The target is a DUF2018 domain-containing protein from Campylobacter.

Target sequence: MDGIFEGSARDKFYDILFHADRAVVSNELDKIFEIFVAMREICDENGFDEAYLQNFMAREADKIYNGLNDVYIGLSGEILSQNE

Starting minibinder sequence: SKIREDLYAFARFVLQSDAPAFPAQGYKVLNEDAERHPELLDDPEYRRLRRELHERLGEVAAATERKLAELPPGSPEYRGNEALLREVRRRQRE

In silico complex, binder last:
Amino acid sequence: MDGIFEGSARDKFYDILFHADRAVVSNELDKIFEIFVAMREICDENGFDEAYLQNFMAREADKIYNGLNDVYIGLSGEILSQNE
Amino acid sequence: SKIREDLYAFARFVLQSDAPAFPAQGYKVLNEDAERHPELLDDPEYRRLRRELHERLGEVAAATERKLAELPPGSPEYRGNEALLREVRRRQRE
């Protein structure tokens, strides 16, 4: 079940992404990059380096997997709300 | 059109999933697109998908309430379900 639905959410997201307006895609990706940079700064300030993050992702793999599906669906929704 | 086709495919995919966070996203998007494209409100398929997503929100809220009754308050799982329930209830009122 997890692999089927997770793959389907990912597939739907990329179908939407590759057919969306370039400006819409650029805006949504830039928002993600800004959040990523902010999170990285917070991690650096708290001593959470790359090894810590890799260990967390391995240890909490189910949480990461479910979180990825939420991201794909959320981004799909944001893009669809802005398509012309 | 292609935009409507993508919107409805997204909504149908959301309805076929048992992931609890998906219905709120689908309902949100349908409502936002109708704000931009009011003609959607007259489309029977739009109305069907919106109704089904709203019904699924009720089912998710009930299931999430049951999970919260079983979880230790303050646990990470409790907090996650609490946030989900808050979002689902917010969308139910829209």

All structures here are computed models, and every binding outcome is a prediction drawn from them, not a measurement.

## Mutant 1: D33E

Problem: Would ordering D33E, in the binder's second helix, give me a better binder than the starting design?

Solution: No, it is predicted to be worse. Glutamate keeps the negative charge and extends it by one carbon. Neither version is placed reliably on the target, so contacts cannot explain the loss. The starting design remains the template, the best design so far and the one on which the next mutant is built.

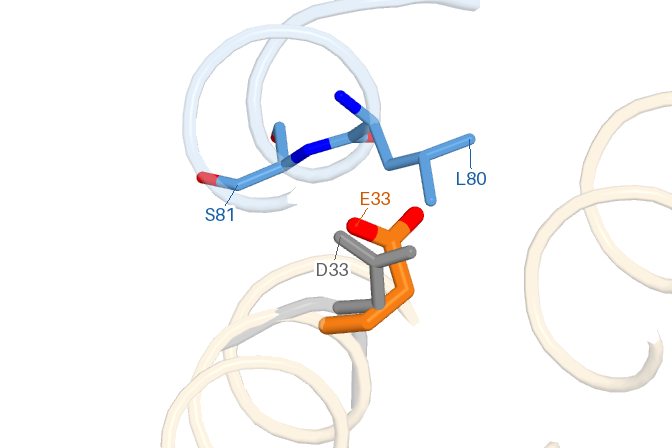
D33E, with the old side chain in gray, the new one in orange and target L80 and S81 in blue. Throughout, dashed lines are the polar contacts of just the one model drawn; the text counts only contacts that most of the models share.

## Mutant 2: D18Y

Problem: Is D18Y, in the loop after the binder's first helix, deleterious to binding?

Solution: Yes, the prediction is that it is deleterious. A small acid gives way to a large aromatic ring, but the models do not establish what either touches. The template keeps D18.

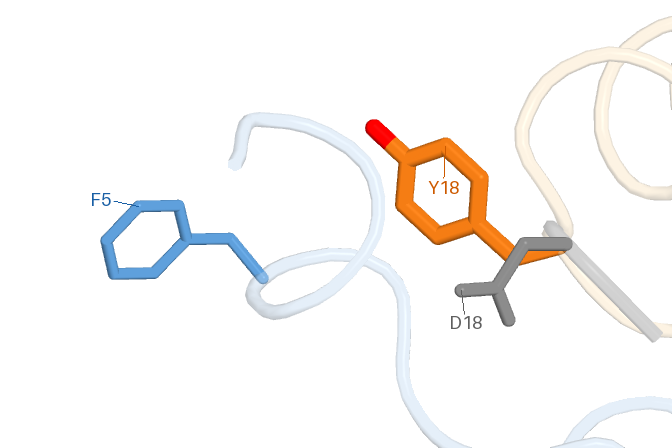
D18Y, shown with target F5.

## Mutant 3: V29L

Problem: Does V29L, in helix 2, make this a better binder?

Solution: No, a worse one is expected. Leucine is also hydrophobic and usually suits a helix better than valine, but it takes more room. With the docking uncertain, crowding is only a guess. V29 stays.

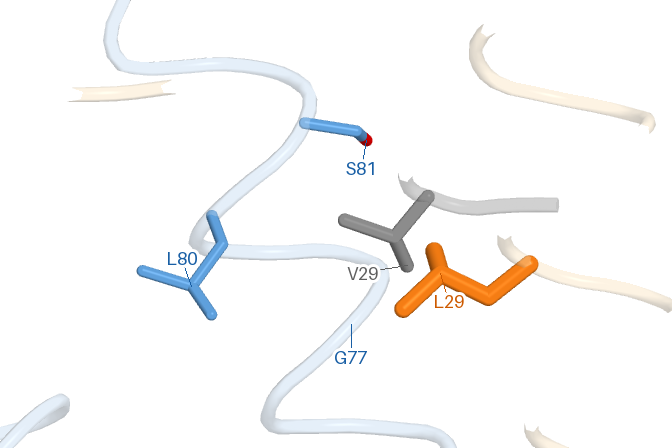
V29L, with target G77, L80 and S81.

## Mutant 4: E32Q

Problem: Which direction does the predicted affinity move with E32Q, in helix 2?

Solution: Nowhere; it stays about where it is. Glutamine retains the shape of glutamate while dropping its charge. Neither design settles into a trustworthy complex, and the change is not kept.

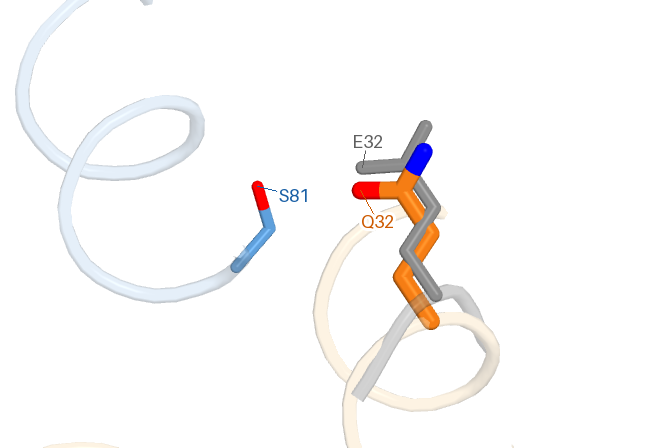
E32Q, shown with target S81.

## Mutant 5: S17R

Problem: Would ordering the loop change S17R give me a better binder than I have now?

Solution: No, the models point to a worse binder. A short hydroxyl side chain becomes long and positively charged. The binder's position is unclear before and after, so the cause remains open. The template retains S17.

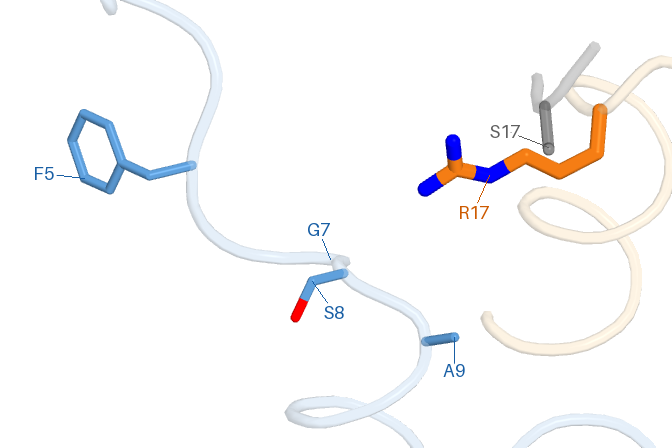
S17R, with target F5, G7, S8 and A9.

## Mutant 6: K28L

Problem: Is K28L, in helix 2, deleterious to binding of the target?

Solution: Yes, it is computed to be deleterious. Leucine removes a positive charge and adds hydrophobic surface, with no dependable contacts to show which matters. K28 stays.

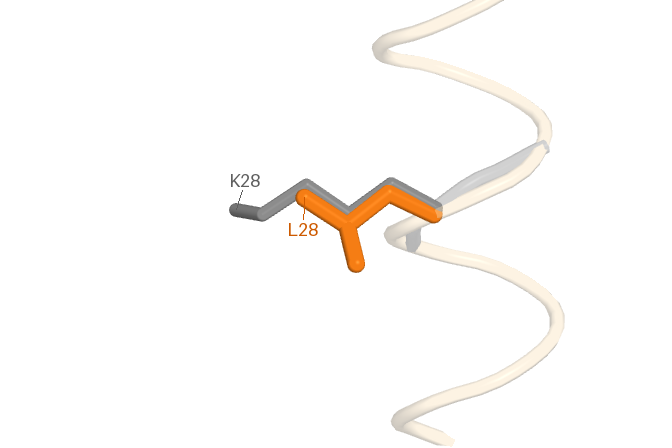
K28L, with the old binder overlaid on the new pose and no target residue near enough to draw.

## Mutant 7: Q25I

Problem: Does Q25I, in helix 2, make this a better binder?

Solution: No, predicted binding is hardly different. The template has no well-defined placement, whereas the mutant sets I25 against target I73 and G74. That patch is a reasonable home for a hydrophobic side chain, yet a plausible contact need not bring a gain. The template keeps Q25.

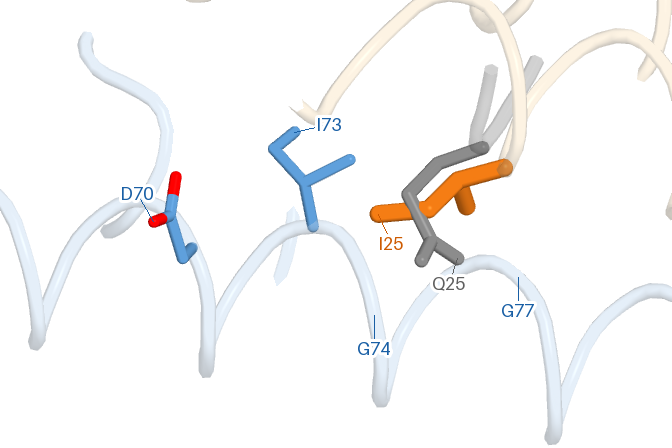
Q25I, with target D70, I73, G74 and G77.

## Mutant 8: F10L

Problem: Which direction does the affinity move with F10L, in helix 1?

Solution: Downward, by prediction. Leucine offers less packing surface than the phenylalanine ring, which may matter, although neither complex is certain enough to confirm it. F10 is retained.

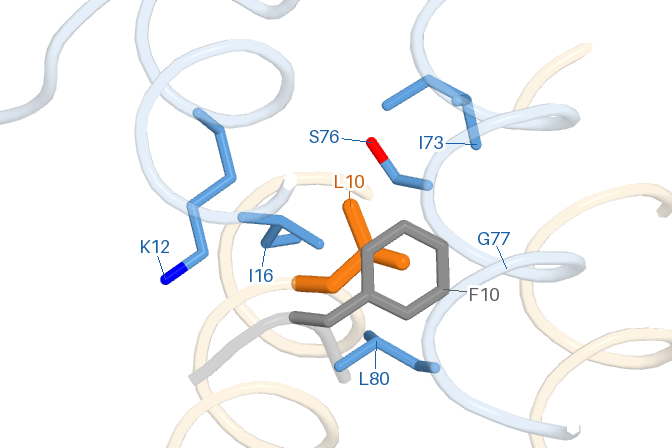
F10L, with target K12, I16, I73, S76, G77 and L80.

## Mutant 9: D18I

Problem: Would ordering D18I give me a better binder than the template?

Solution: No, a worse binder is predicted, again without reliable contacts. Isoleucine and tyrosine both lose to aspartate here, which suggests that this loop position prefers a small or charged side chain. D18 stays.

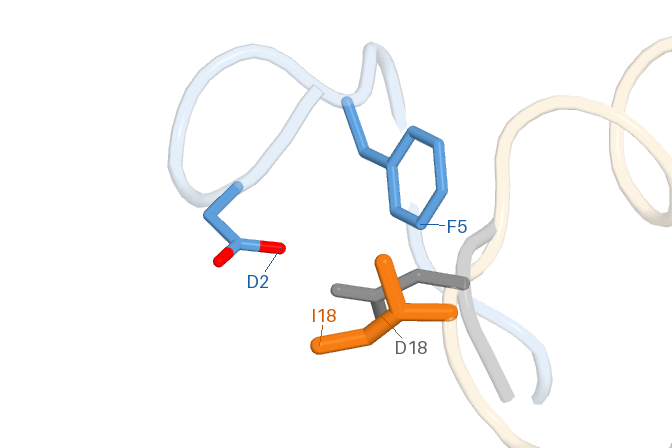
D18I, shown with target D2 and F5.

## Mutant 10: A21I

Problem: Is A21I, early in helix 2, deleterious to binding?

Solution: Yes, modelled binding suffers. Compact, helix-friendly alanine gives way to a bulkier, branched residue that may fit less well. The docking is too uncertain to say more, and the template keeps A21.

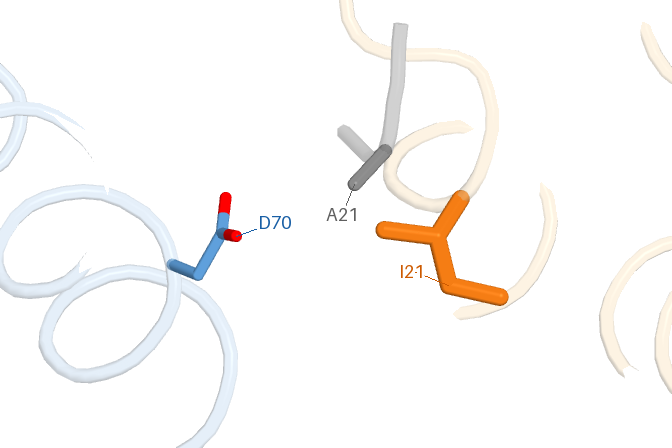
A21I, shown with target D70.

## Mutant 11: E32D

Problem: Does E32D, in helix 2, make this a better binder?

Solution: Yes, it is predicted to. Unlike the template, the mutant takes a definite position on the target, with D32 hydrogen bonding to target S81 and resting against it. A carboxylate is a good acceptor for a serine hydroxyl, though that does not explain why the shorter acid wins here. This mutant becomes the template.

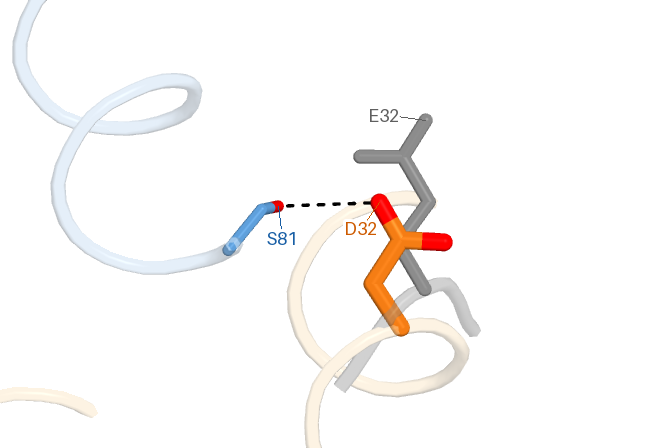
E32D, shown with target S81.

## Mutant 12: F22L/D32E/R36K

Problem: Which direction does the affinity move with F22L/D32E/R36K, all in helix 2?

Solution: Upward, according to the models. Binder F22 lies against target N69 and I73, while L22 lies against target D70 and I73, preserving a hydrophobic contact with the isoleucine. The restored E32 keeps the hydrogen bond to target S81 but loses the packing. R36 hydrogen bonds to the backbone of target N83, whereas K36 only grazes target S81 and E84.

Elsewhere, binder K2 and D6 gain salt bridges to target D15 and K12, respectively, although K2 also nears the like charge of target K12. Binder I3 leaves target N83, binder Q25 leaves target I73, and binder K28 loses its salt bridge to target E78. The whole interface appears to shift, and no single change can take the credit. All three enter the template.

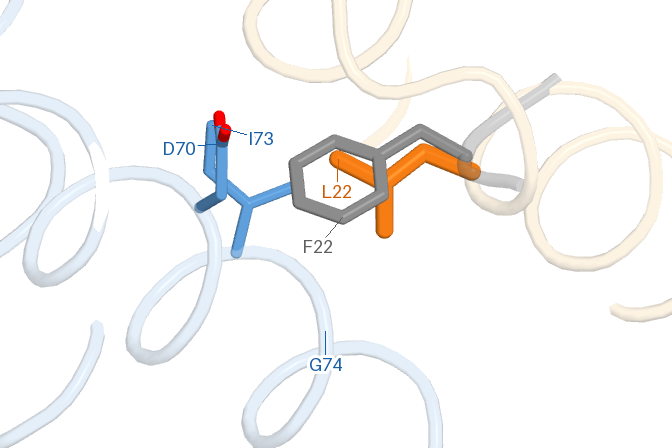
F22L, with the old binder overlaid on the new pose, and target D70, I73 and G74.

## Mutant 13: D33K

Problem: Would ordering D33K, in helix 2, give me a better binder than I have now?

Solution: Yes, a far better binder is predicted. D33 has no lasting contact with the target. K33 packs against target L80 and hydrogen bonds to the backbone of target L80 and N83, where a target helix gives way to a loop.

Lysine probably suits this spot because its carbon chain can lie along the leucine while its amine reaches exposed carbonyl oxygens. An acid cannot donate those bonds, which is consistent with extra length alone failing in D33E, albeit on a different template. K33 is carried forward.

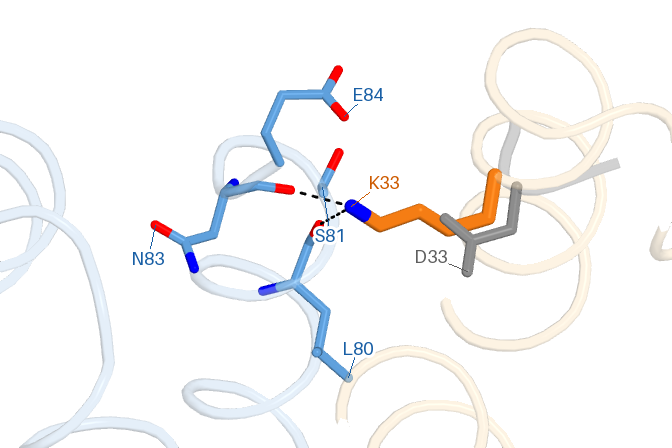
D33K, with target L80, S81, N83 and E84.

## Mutant 14: K2H/E5Q/L22Y

Problem: Is K2H/E5Q/L22Y, spanning helices 1 and 2, deleterious to binding?

Solution: Yes, it is expected to be deleterious. Binder H2 still touches target H19 and avoids the like-charge encounter with target K12, but gives up the salt bridge to target D15. Q5 loses the bridge that E5 makes to target K12. Y22 stays against target I73 and replaces packing on target D70 with a hydrogen bond.

Binder D6 also loses its bridge to target K12, moving away from the like charge of target D15 to pack and hydrogen bond with target H19. Binder F10 gains contact with target I16, while binder A9 leaves target K12. The lost charge pairing may outweigh the gains, but the changes are not tested separately. None is kept.

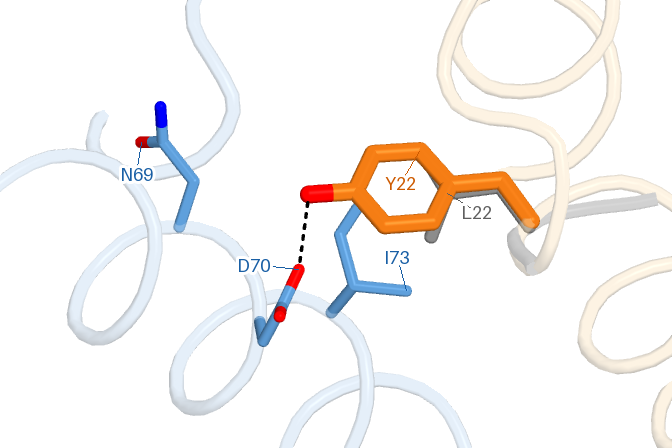
L22Y, with the old binder overlaid on the new pose, and target N69, D70 and I73.

## Mutant 15: V14A

Problem: Does V14A, in helix 1, make this a better binder?

Solution: No, it is predicted to be far worse. V14 only brushes target I73, yet with alanine the binder can no longer be placed reliably. So light a contact does not explain the loss; valine may instead support the packing of the binder's own helices. V14 stays.

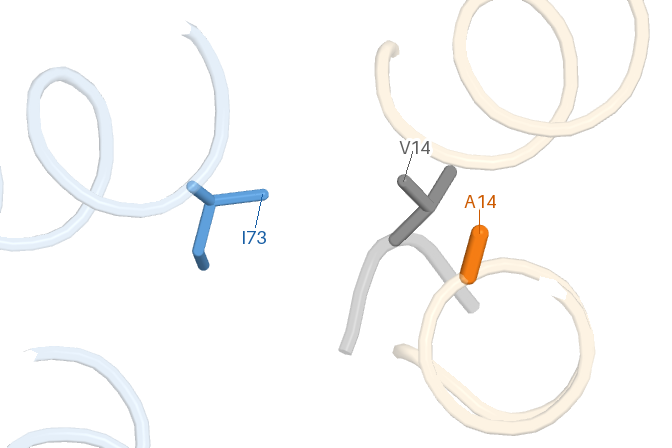
V14A, shown with target I73.

## Mutant 16: F13H

Problem: Which direction does the affinity move with F13H, in helix 1?

Solution: The computed affinity moves upward. F13 sits against target S8, A9, K12 and I73. H13 keeps that packing except at target S8, and adds a hydrogen bond to the backbone of target G7. Binder R12 also gains a salt bridge to target E6. Histidine probably fits because it remains a flat ring while offering a polar nitrogen to the target's loop. H13 joins the template.

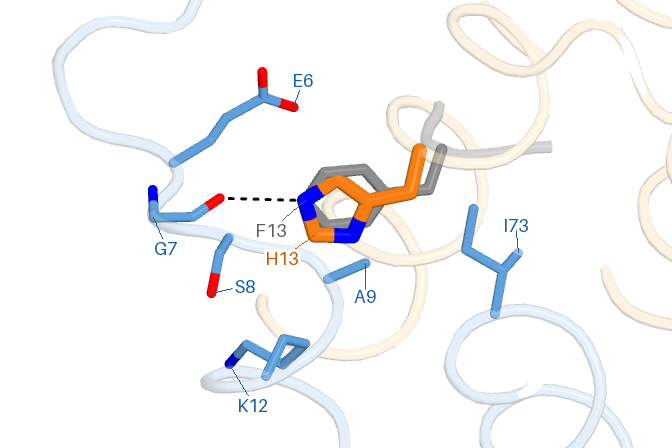
F13H, with target E6, G7, S8, A9, K12 and I73.

## Mutant 17: L22N

Problem: Would ordering L22N, in helix 2, give me a better binder than I have now?

Solution: No, the prediction is a far worse binder. L22 packs against target D70 and I73, which N22 scarcely reaches. Asparagine is roughly similar in shape but polar, so the likely cost is lost hydrophobic cover for target I73. The template keeps L22.

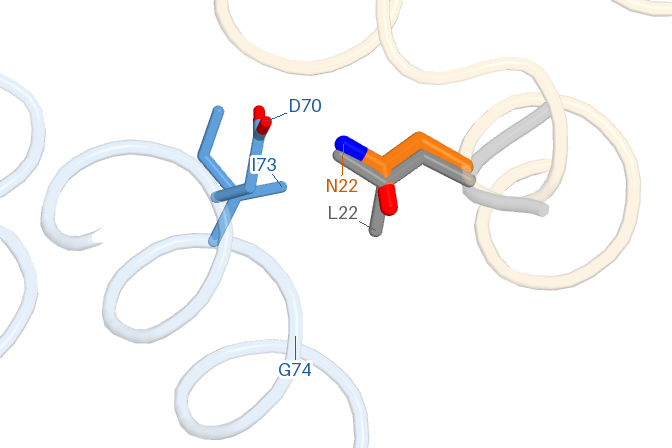
L22N, with target D70, I73 and G74.

## What the target wants

The best design overall is mutant 16, predicted to bind far better than the start and modelled with a confident interface. It carries F13H/F22L/D33K/R36K, with position 32 back at glutamate.

Final sequence: SKIREDLYAFARHVLQSDAPALPAQGYKVLNEKAEKHPELLDDPEYRRLRRELHERLGEVAAATERKLAELPPGSPEYRGNEALLREVRRRQRE

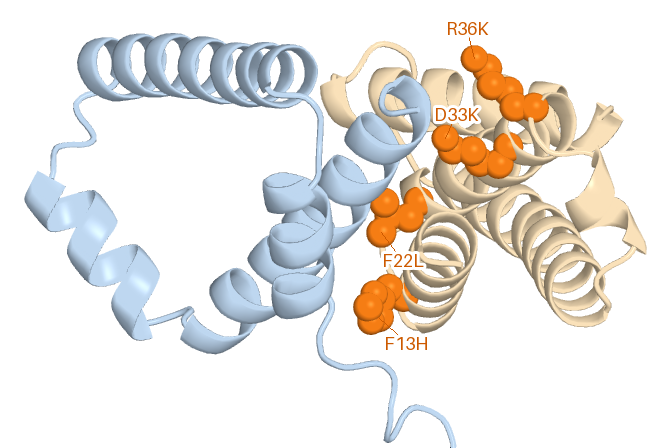
The whole final complex, with the target in pale blue, the binder in pale orange and side chains that differ from the start as orange spheres.

The predictions favor a hydrophobic center laid along the target helix that runs through D70 to S81. Binder F10 covers target I73, S76, G77 and L80, binder L22 meets target D70 and I73, and binder V29 rests on target G77. On either side they favor residues that both pack and hydrogen bond to the target backbone: histidine at binder position 13 and, especially, lysine at 33.

Around this center, the favored design matches charges. Binder K2, D6, R12 and K36 pair with target D15, K12, E6 and E84, respectively. Hydrogen bonds join binder S17 to target D70, binder Q25 to target G74 and E78, and an acid at binder position 32 to target S81. Many of these contacts are not tested individually.

In the binder, the predictions argue most strongly against trimming V14 to alanine or replacing L22 with a small polar residue such as asparagine. With less certainty about the cause, they also disfavor an acid at 33, leucine at 10, bulkier residues at 17, 18, 21 and 29, and changes that break the salt bridges to target K12 and D15.